# Substitutions in a minibinder against a YbhB/YbcL family protein

The target was a YbhB/YbcL family Raf kinase inhibitor-like protein from the Terrabacteria group: MNEVPENAAAEKELTGVEGTRPWTLTSPAFESGDTIPAKYTEDGEDVSPPLTFADLPPDTAELALICHDPDAPREGGWTHWVVYGMDPSLQGLPEAIPSDERVEEPALIQGENSWGETGYGGPAPPPGKPHRYQFTLYALSERLNLDPGVTKDELEAAVEGRIIGQAMLEGLYGR

The starting design was a helical minibinder of 75 residues: QKEIYKKMTGSELVAEFKRLIILFFTSPTEERLEILKQLFAVARELKKKGVITAEQHEKIRLQLKEWPKRYIPPV

Predicted complex (target, then binder):
């Protein structure tokens, strides 16, 4: 009977499944579960919010981030932001990342949102219930080497098997 | 779709952009999002080929960004 090795393997599996670390991705502009300020939405300046990264797994080689609205009245939801090519030494992102495919300060690469635009597009929900806007940060074990302009689905395929940590910041916005 | 635009000349891309504008406004509402994605893609390629400047591209991008607010159901 190999209870210790089997129990250790099962515990590691369960810990990995539990793996979201809420304190590795935060924003100075809003707390998780709170309303996203209008500045970062179509009702305001429509610029990306500031983000803070903390407590990344050791051996992280690259960071990637997706902002996705699962509540949009479209199959598969709506993707607001696709970011990758970020060095793990970055401690966050300032607000108002420009909509360039390659940004130099901070260094990052941007993909295509669900409007077909490069970079961030802010919340624009129909009148009614607030939608959830989920910013998910992925810590990756190796660099992806992707060109600009990939979609959420393409990024998710590229990170498969390479995720060694992830965290979510969830904001709400309603009209 | 993006690969097709990379193979076009500058003049072909200008013509395609104009065609897509007309198509956007003459198509049913449910088709407009896909046409908008194509407009963004052609505009990026016009910039990459030097047909338009970065400043001209930014002006076009901002104009296209306003179209969903008026002409496509909110998301």
């Amino acid at each position: 009977m190999n209870e210790v090795p089997e129990n250790a393997a099962a515990e590691k599996e369960l810990t990995g499944v539990e793996g979201t670390r809420p304190w590795t991705l935060t924003s100075p502009a809003f707390e998780s579960g709170d309303t996203i300020p209008a500045k970062y939405t179509e009702d305001g300046e429509d610029v990306s919010p500031p983000l803070t990264f903390a407590d990344l797994p050791p051996d992280t080689a690259e960071l990637a981030l997706i902002c996705h609205d699962p509540d949009a009245p479209r199959e598969g939801g709506w993707t607001h932001w696709v970011v990758y090519g970020m060095d793990p030494s970055l401690q966050g992102l300032p607000e108002a990342i420009p909509s360039d495919e390659r940004v130099e300060e901070p260094a990052l690469i941007q993909g295509e949102n669900s409007w077909g635009e490069t970079g961030y597009g802010g919340p624009a929900p129909p009148p009614g219930k607030p939608h959830r806007y989920q910013f998910t940060l992925y810590a990756l074990s190796e660099r992806l080497n992707l060109d600009p302009g990939v979609t959420k689905d393409e990024l998710e395929a590229a990170v498969e098997g390479r995720i060694i940590g992830q965290a979510m910041l969830e904001g709400l916005y309603g009209r | 779709q993006k690969e097709i635009y990379k193979k076009m000349t500058g003049s072909e891309l200008v013509a395609e952009f104009k065609r897509l504008i007309i198509l956007f406004f003459t198509s049913p509402t449910e088709e407009r999002l896909e046409i908008l994605k194509q407009l963004f893609a052609v505009a990026r390629e016009l910039k990459k080929k030097g047909v338009i400047t970065a400043e001209q591209h930014e002006k076009i991008r901002l104009q296209l960004k306003e179209w969903p607010k008026r002409y496509i159901p909110p998301v």

The target site consisted mostly of loops. It offered nonpolar surface at Trp78, Trp115 and Pro126, accessible backbone at Gly116 and Ala124, and negative charge at Glu42, Asp46, Glu101, Glu112 and Glu117. The binder met it mainly with helix 3, helix 4 and the C-terminal loop. Every structure and binding effect described here was computed, not measured.

Each step altered the best binder found so far, called the baseline.

## Isoleucine 52 to valine

Ile52 lay in a binder loop and had no lasting contact with the target. Shortening it to valine gave a better predicted binder, and the substitution was kept. Val52 made no steady contact either, so the contacts did not explain the gain.

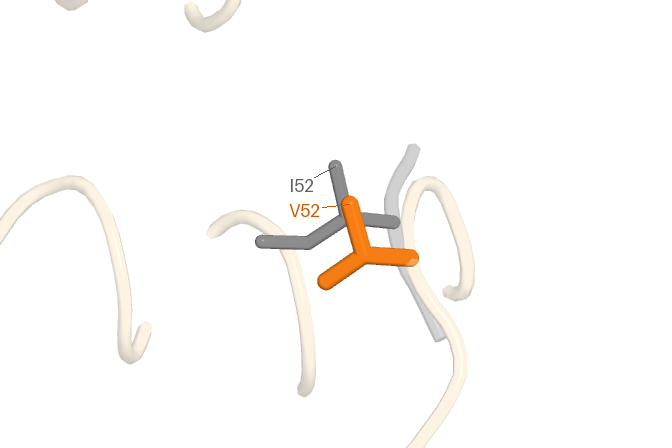
Isoleucine 52 to valine, with the old side chain gray and the new one orange; target residues, blue in close-ups, are too distant to appear here. The close-ups each come from a single predicted structure, whose polar contacts are dashed; the text goes by what most predictions agree on, which may be fewer bonds.

## Lysine 48 to alanine and lysine 65 to alanine

Lys48 in helix 3 formed a salt bridge with target Glu101, while Lys65 in helix 4 paired with target Asp46 and Glu117. The calculation strongly disfavored replacing both with alanine. No reliable binding arrangement emerged. Removing positive charge opposite an acidic surface was the likely cause, although this step could not apportion the loss.

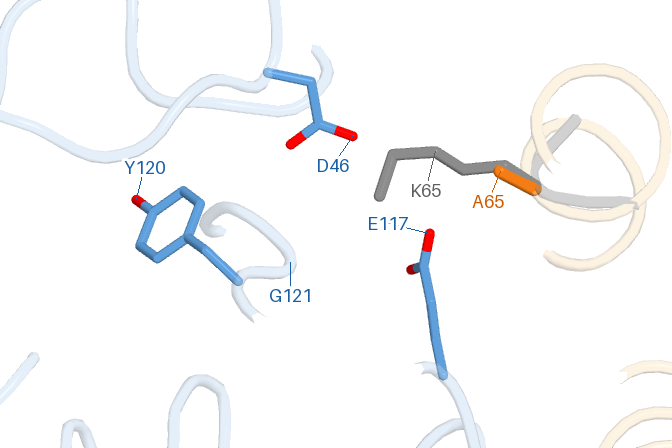
Lysine 65 to alanine, overlaid on the earlier pose, with target Asp46, Glu117, Tyr120 and Gly121.

## Phenylalanine 40 to tyrosine

Phe40 in helix 3 rested against target Trp115, Gly116 and Glu117. With tyrosine there, predicted binding was essentially unchanged, and the baseline stood. Tyr40 covered the same residues, suggesting that the ring did the packing and the added hydroxyl mattered little.

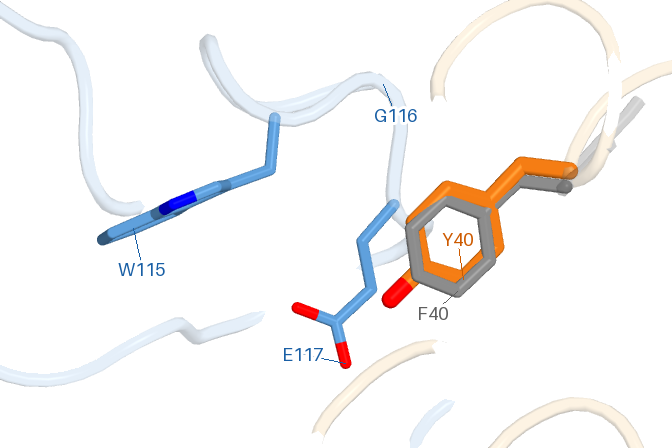
Phenylalanine 40 to tyrosine beside target Trp115, Gly116 and Glu117.

## Lysine 65 to tyrosine

The binder's Lys65 lay against target Asp46 and formed salt bridges with it and Glu117. On its replacement by tyrosine, the modelled interface deteriorated sharply. The variant could not be placed with confidence and was discarded. A bulky, neutral ring presumably could not stand in for a flexible cation between carboxylates, a reading consistent with the earlier alanine variant.

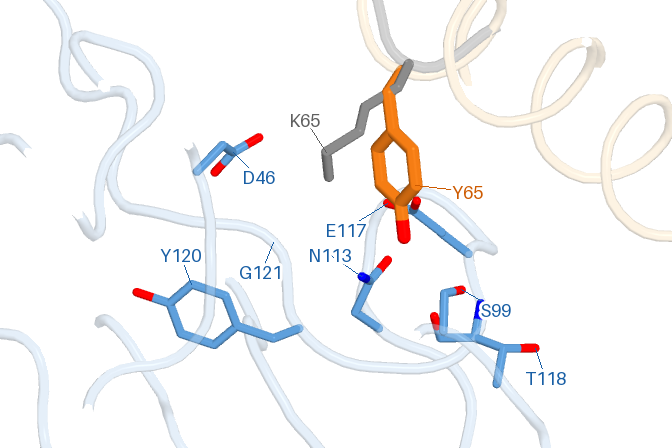
Lysine 65 to tyrosine, overlaid on the earlier pose, near target Asp46, Ser99, Glu117 and Tyr120.

## Leucine 33 to proline and leucine 36 to methionine

In helix 3, Leu33 nestled against target Trp78 and Trp115, while Leu36 only grazed Trp115. The variant with proline and methionine at these positions was a far poorer predicted binder and was dropped. Its position on the target was uncertain. Proline lacks both leucine's reach and the amide hydrogen used in helical bonding, so it may have disturbed the tryptophan packing, but methionine could also have contributed.

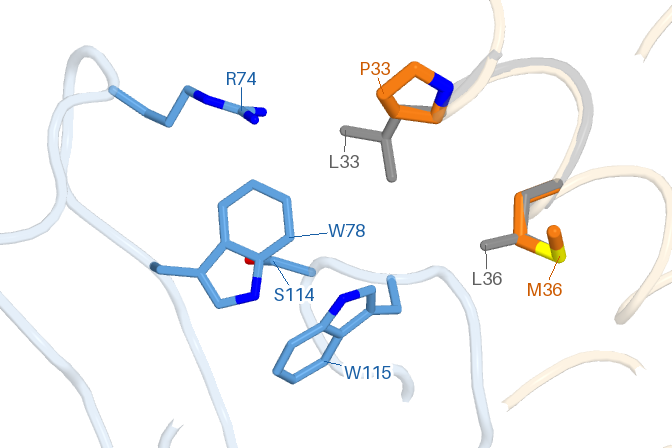
Leucine 33 to proline and leucine 36 to methionine, overlaid on the earlier pose, with target Arg74, Trp78, Ser114 and Trp115.

## Arginine 44 to lysine and lysine 48 to tyrosine

Arg44 in helix 3 paired with target Glu112 and hydrogen-bonded to the target backbone at Gly116. One turn along, Lys48 reached target Glu101. The double substitution underperformed badly in silico and was rejected. No dependable complex was obtained. Lysine retains arginine's charge without its branched hydrogen-bond donors, and tyrosine is uncharged, so either substitution could have weakened this polar network.

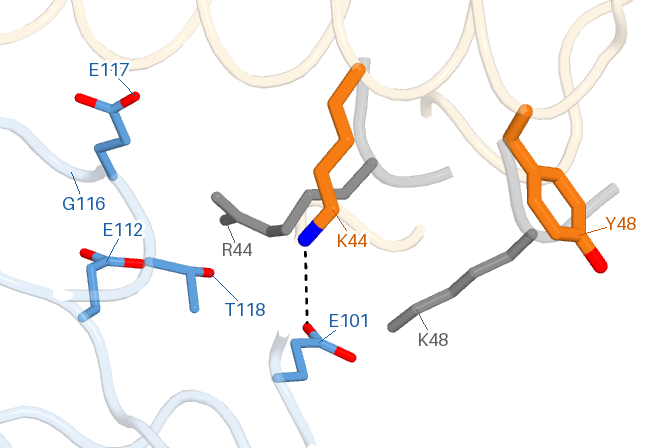
Arginine 44 to lysine and lysine 48 to tyrosine near target Glu101, Glu112 and Gly116.

## Leucine 36 to phenylalanine and phenylalanine 40 to tyrosine

The binder's Leu36 brushed target Trp115, a helical turn from where Phe40 covered target residues 115 to 117. Enlarging both was heavily disfavored by the calculation, and the baseline remained. The model found no convincing placement. Because Tyr40 alone had been neutral, suspicion fell on Phe36, whose ring may have crowded its neighbors.

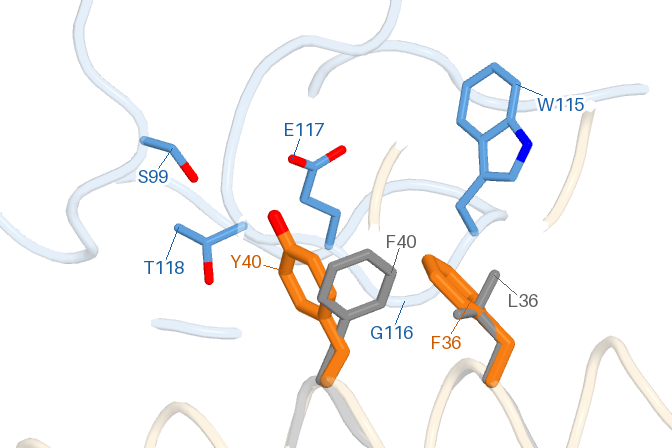
Leucine 36 to phenylalanine and phenylalanine 40 to tyrosine, overlaid on the earlier pose, near target Trp115, Gly116 and Glu117.

## Valine 75 to methionine

Val75, the binder's C-terminal residue, sat against target Trp78 and Trp115 and shared a backbone hydrogen bond with target Ala124. Methionine produced a much poorer predicted binder and was not kept. Its contacts could not be assigned reliably. Compact valine probably fitted the tryptophans while holding the backbone near Ala124, an arrangement that a longer side chain could upset.

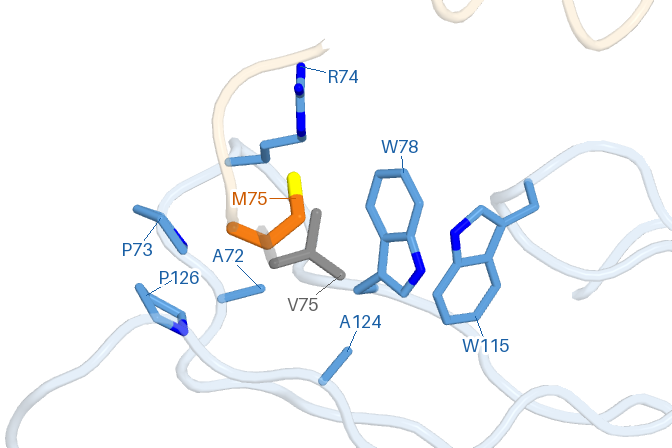
Valine 75 to methionine among target Trp78, Trp115, Ala124 and Pro126.

## Lysine 48 to tyrosine

This step changed only the binder's Lys48, the partner of target Glu101. The modelled interface deteriorated greatly, so lysine stayed. Tyr48 held no persistent contact with the target, pointing to the lost salt bridge as the likely cause. Loss of Lys48 might therefore have sufficed to explain both earlier double substitutions involving it.

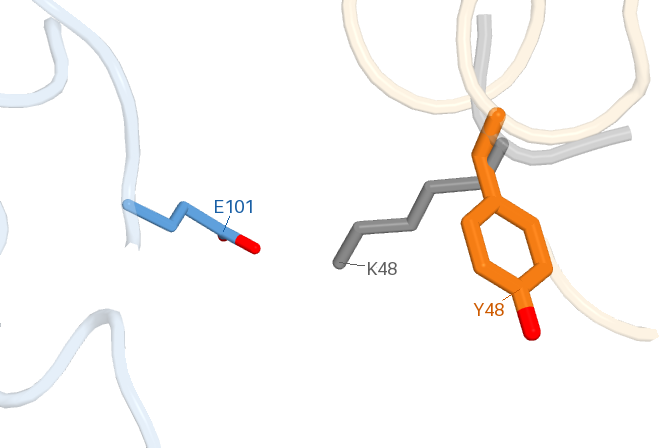
Lysine 48 to tyrosine opposite target Glu101.

## Leucine 33 to tyrosine and arginine 61 to methionine

The binder's Leu33 touched target Trp78 and Trp115, and Arg61 in helix 4 lay against target Ser99 while pairing with Glu117. Together, tyrosine and methionine underperformed by a wide margin in silico and were set aside. The binding geometry was unresolved. Neutral methionine could not preserve the salt bridge, a plausible cause, although the effect of Tyr33 was not isolated.

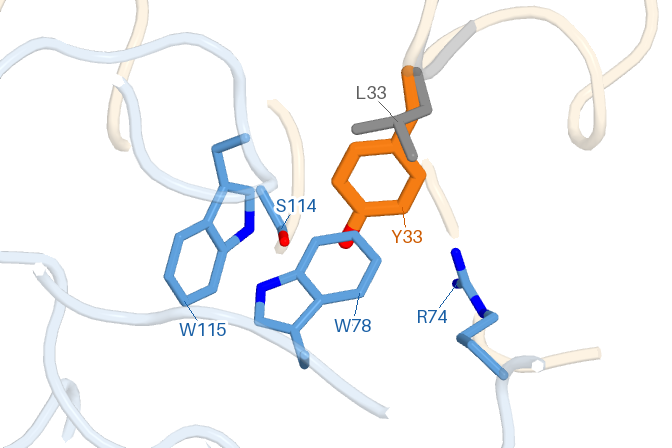
Leucine 33 to tyrosine, overlaid on the earlier pose, with target Arg74, Trp78, Ser114 and Trp115.

## Isoleucine 72 to leucine

Ile72, in the binder's C-terminal loop, made only glancing contact with target Arg74. Its isomer leucine was favored by the calculation and joined Val52 in the baseline. Leu72 had no steady target partner, leaving the gain unexplained by contacts. Moving the side-chain branch away from the backbone may have eased the loop's conformation.

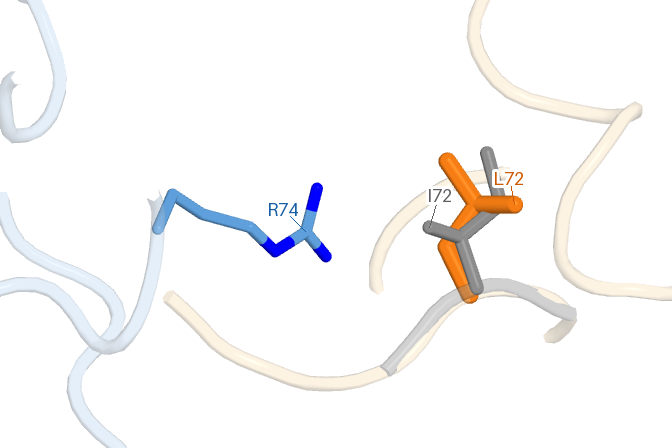
Isoleucine 72 to leucine near target Arg74.

## Isoleucine 35 to proline and phenylalanine 40 to tyrosine

Ile35 in helix 3 had no stable target contact, and in this baseline Phe40 touched target Gly116 and Glu117. With proline and tyrosine introduced, the modelled interface improved, and both were carried forward. Pro35 did not engage the target, while Tyr40 reached Trp115 as well as Gly116 and Glu117. That packing may have helped, but Tyr40 had been neutral on an earlier baseline, and proline may have reshaped the helix. Neither could be credited alone.

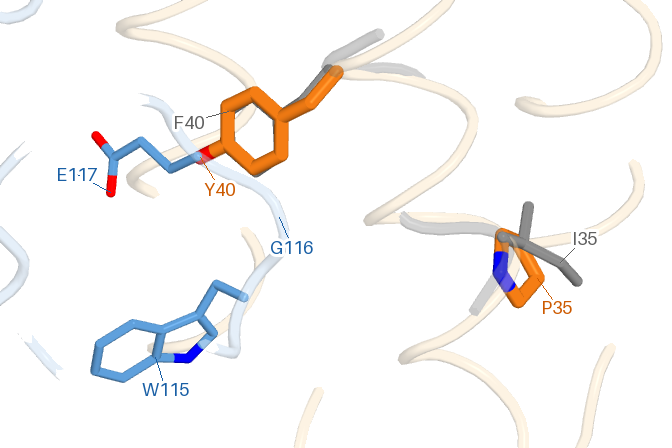
Isoleucine 35 to proline and phenylalanine 40 to tyrosine with target Trp115, Gly116 and Glu117.

## Leucine 33 to phenylalanine and proline 68 to histidine

The binder's Leu33 met target Trp78 and Trp115, and Pro68 in helix 4 also leaned on Trp115. The doubly substituted variant roughly matched the baseline in silico and was not adopted.

Phe33 retained the tryptophan contacts and added target Arg74. His68 stayed against target Trp115 and hydrogen-bonded to it and Glu42. Binder Lys2, Leu36 and Arg44 gained packing against target Glu112, Trp115 and Glu101, respectively. However, binder Lys65 lost its packing against target Asp46 and a hydrogen bond that it made in the baseline to the target's Tyr120 backbone. The gains and losses may have cancelled.

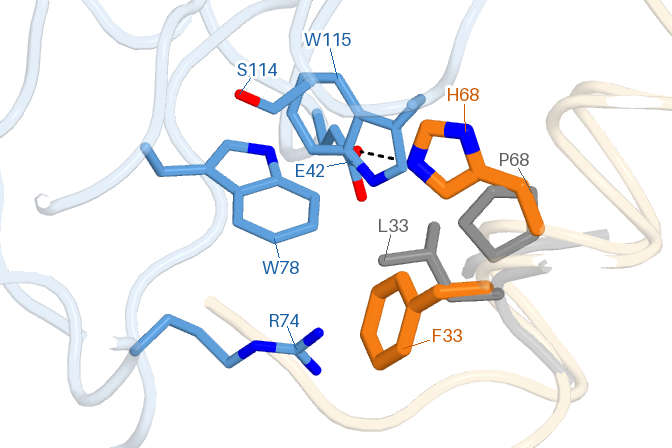
Leucine 33 to phenylalanine and proline 68 to histidine near target Glu42, Arg74, Trp78 and Trp115.

## Leucine 33 to methionine and arginine 61 to glutamate

The binder's Leu33 still lay on the target tryptophans, while Arg61 hydrogen-bonded to target Ser99 and paired with Glu117. Methionine and glutamate made a far poorer predicted binder, which was discarded. No trustworthy placement was found. Glu61 would probably repel target Glu117, and both variants lacking Arg61 had now fared badly, though each also altered position 33.

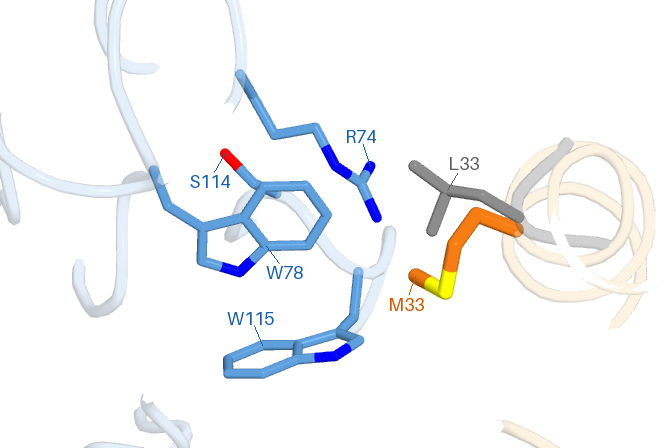
Leucine 33 to methionine, overlaid on the earlier pose, with target Arg74, Trp78, Ser114 and Trp115.

## Glutamine 38 to arginine

Gln38 in helix 3 had no regular partner on the target. The calculation was indifferent to arginine, and glutamine remained. Arg38 also found no partner, suggesting that added positive charge offered little unless it reached an acidic group.

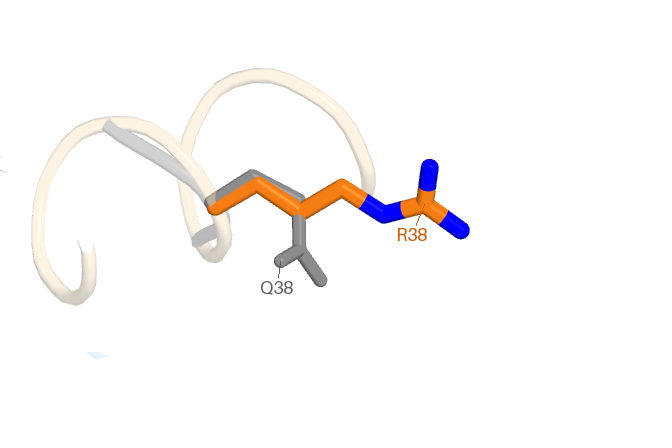
Glutamine 38 to arginine, with no target residue near enough to be drawn.

## Arginine 44 to glutamine and lysine 48 to arginine

The binder's Arg44 engaged target Glu112 and the Gly116 backbone, and Lys48 paired with target Glu101. The glutamine and arginine variant underperformed in silico and was not retained. Gln44 gave up the old contacts and rested against Glu101, while Arg48 made no steady contact despite its charge. The lost salt bridges probably mattered, although the contacts did not explain why the decline was milder than with Tyr48 alone.

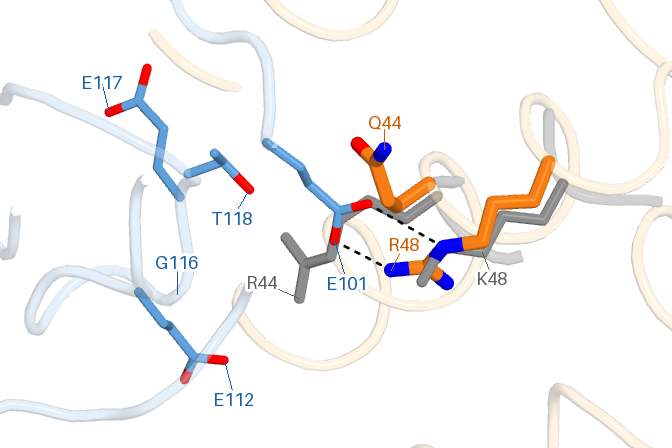
Arginine 44 to glutamine and lysine 48 to arginine near target Glu101, Glu112 and Gly116.

## Glutamine 56 to glutamate and proline 68 to alanine

In helix 4, Gln56 had no sustained target contact, and Pro68 rested on target Trp115. The calculation favored glutamate and alanine together, and both entered the baseline. Glu56 stayed clear of the target, and Ala68 merely skimmed Trp115. Binder Leu36 now settled against that tryptophan, while Lys65 lost its hydrogen bond to the target's Tyr120 backbone. Alanine may have regularized the helix, but the effects of the two substitutions were not separated.

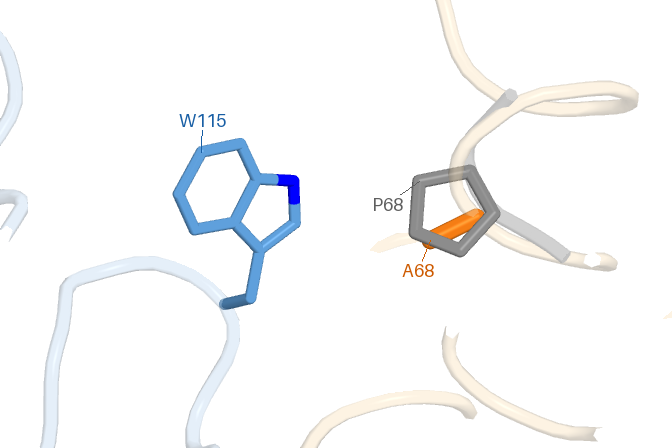
Proline 68 to alanine beside target Trp115.

## The resulting design

The best design carried Pro35, Tyr40, Val52, Glu56, Ala68 and Leu72, and was a far better predicted binder than the starting one.

Its sequence was: QKEIYKKMTGSELVAEFKRLIILFFTSPTEERLEPLKQLYAVARELKKKGVVTAEEHEKIRLQLKEWAKRYLPPV

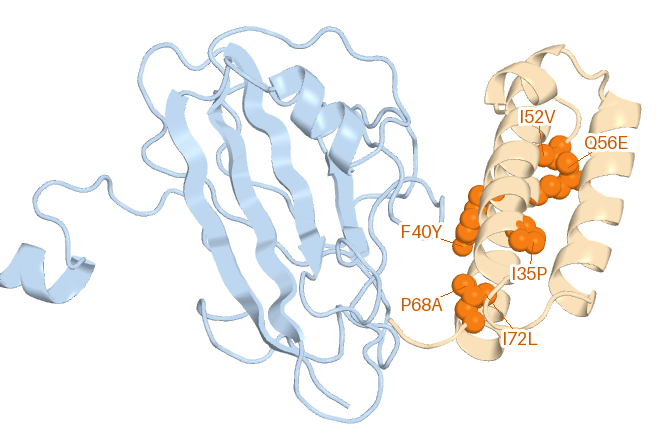
The whole final complex, with the target pale blue, the binder pale orange and the substituted side chains as orange spheres.

## What the target wanted from a binder

The predictions favored positive side chains placed to reach the target's carboxylates. The clearest cases were binder Lys48, facing Glu101, and Lys65, facing Asp46 and Glu117. Binder Arg44 and Arg61, paired with Glu112 and Glu117 respectively, were supported only by double substitutions. Binder Lys2 also paired with Glu112 but was never varied.

Around target Trp78 and Trp115, the predictions favored closely fitted nonpolar groups on the binder: leucine at 33 and 36, phenylalanine or tyrosine at 40, and compact valine at 75, with its backbone bonded to target Ala124. Phenylalanine at 33 was tolerated alongside His68.

The changes to avoid, by these calculations, were neutralizing or reversing the binder's interfacial charges, lengthening residue 75 and probably enlarging residue 36. Additional contacts did not guarantee better predicted binding. Every favored step left the salt-bridging residues in place and included a substitution at a position with little or no target contact.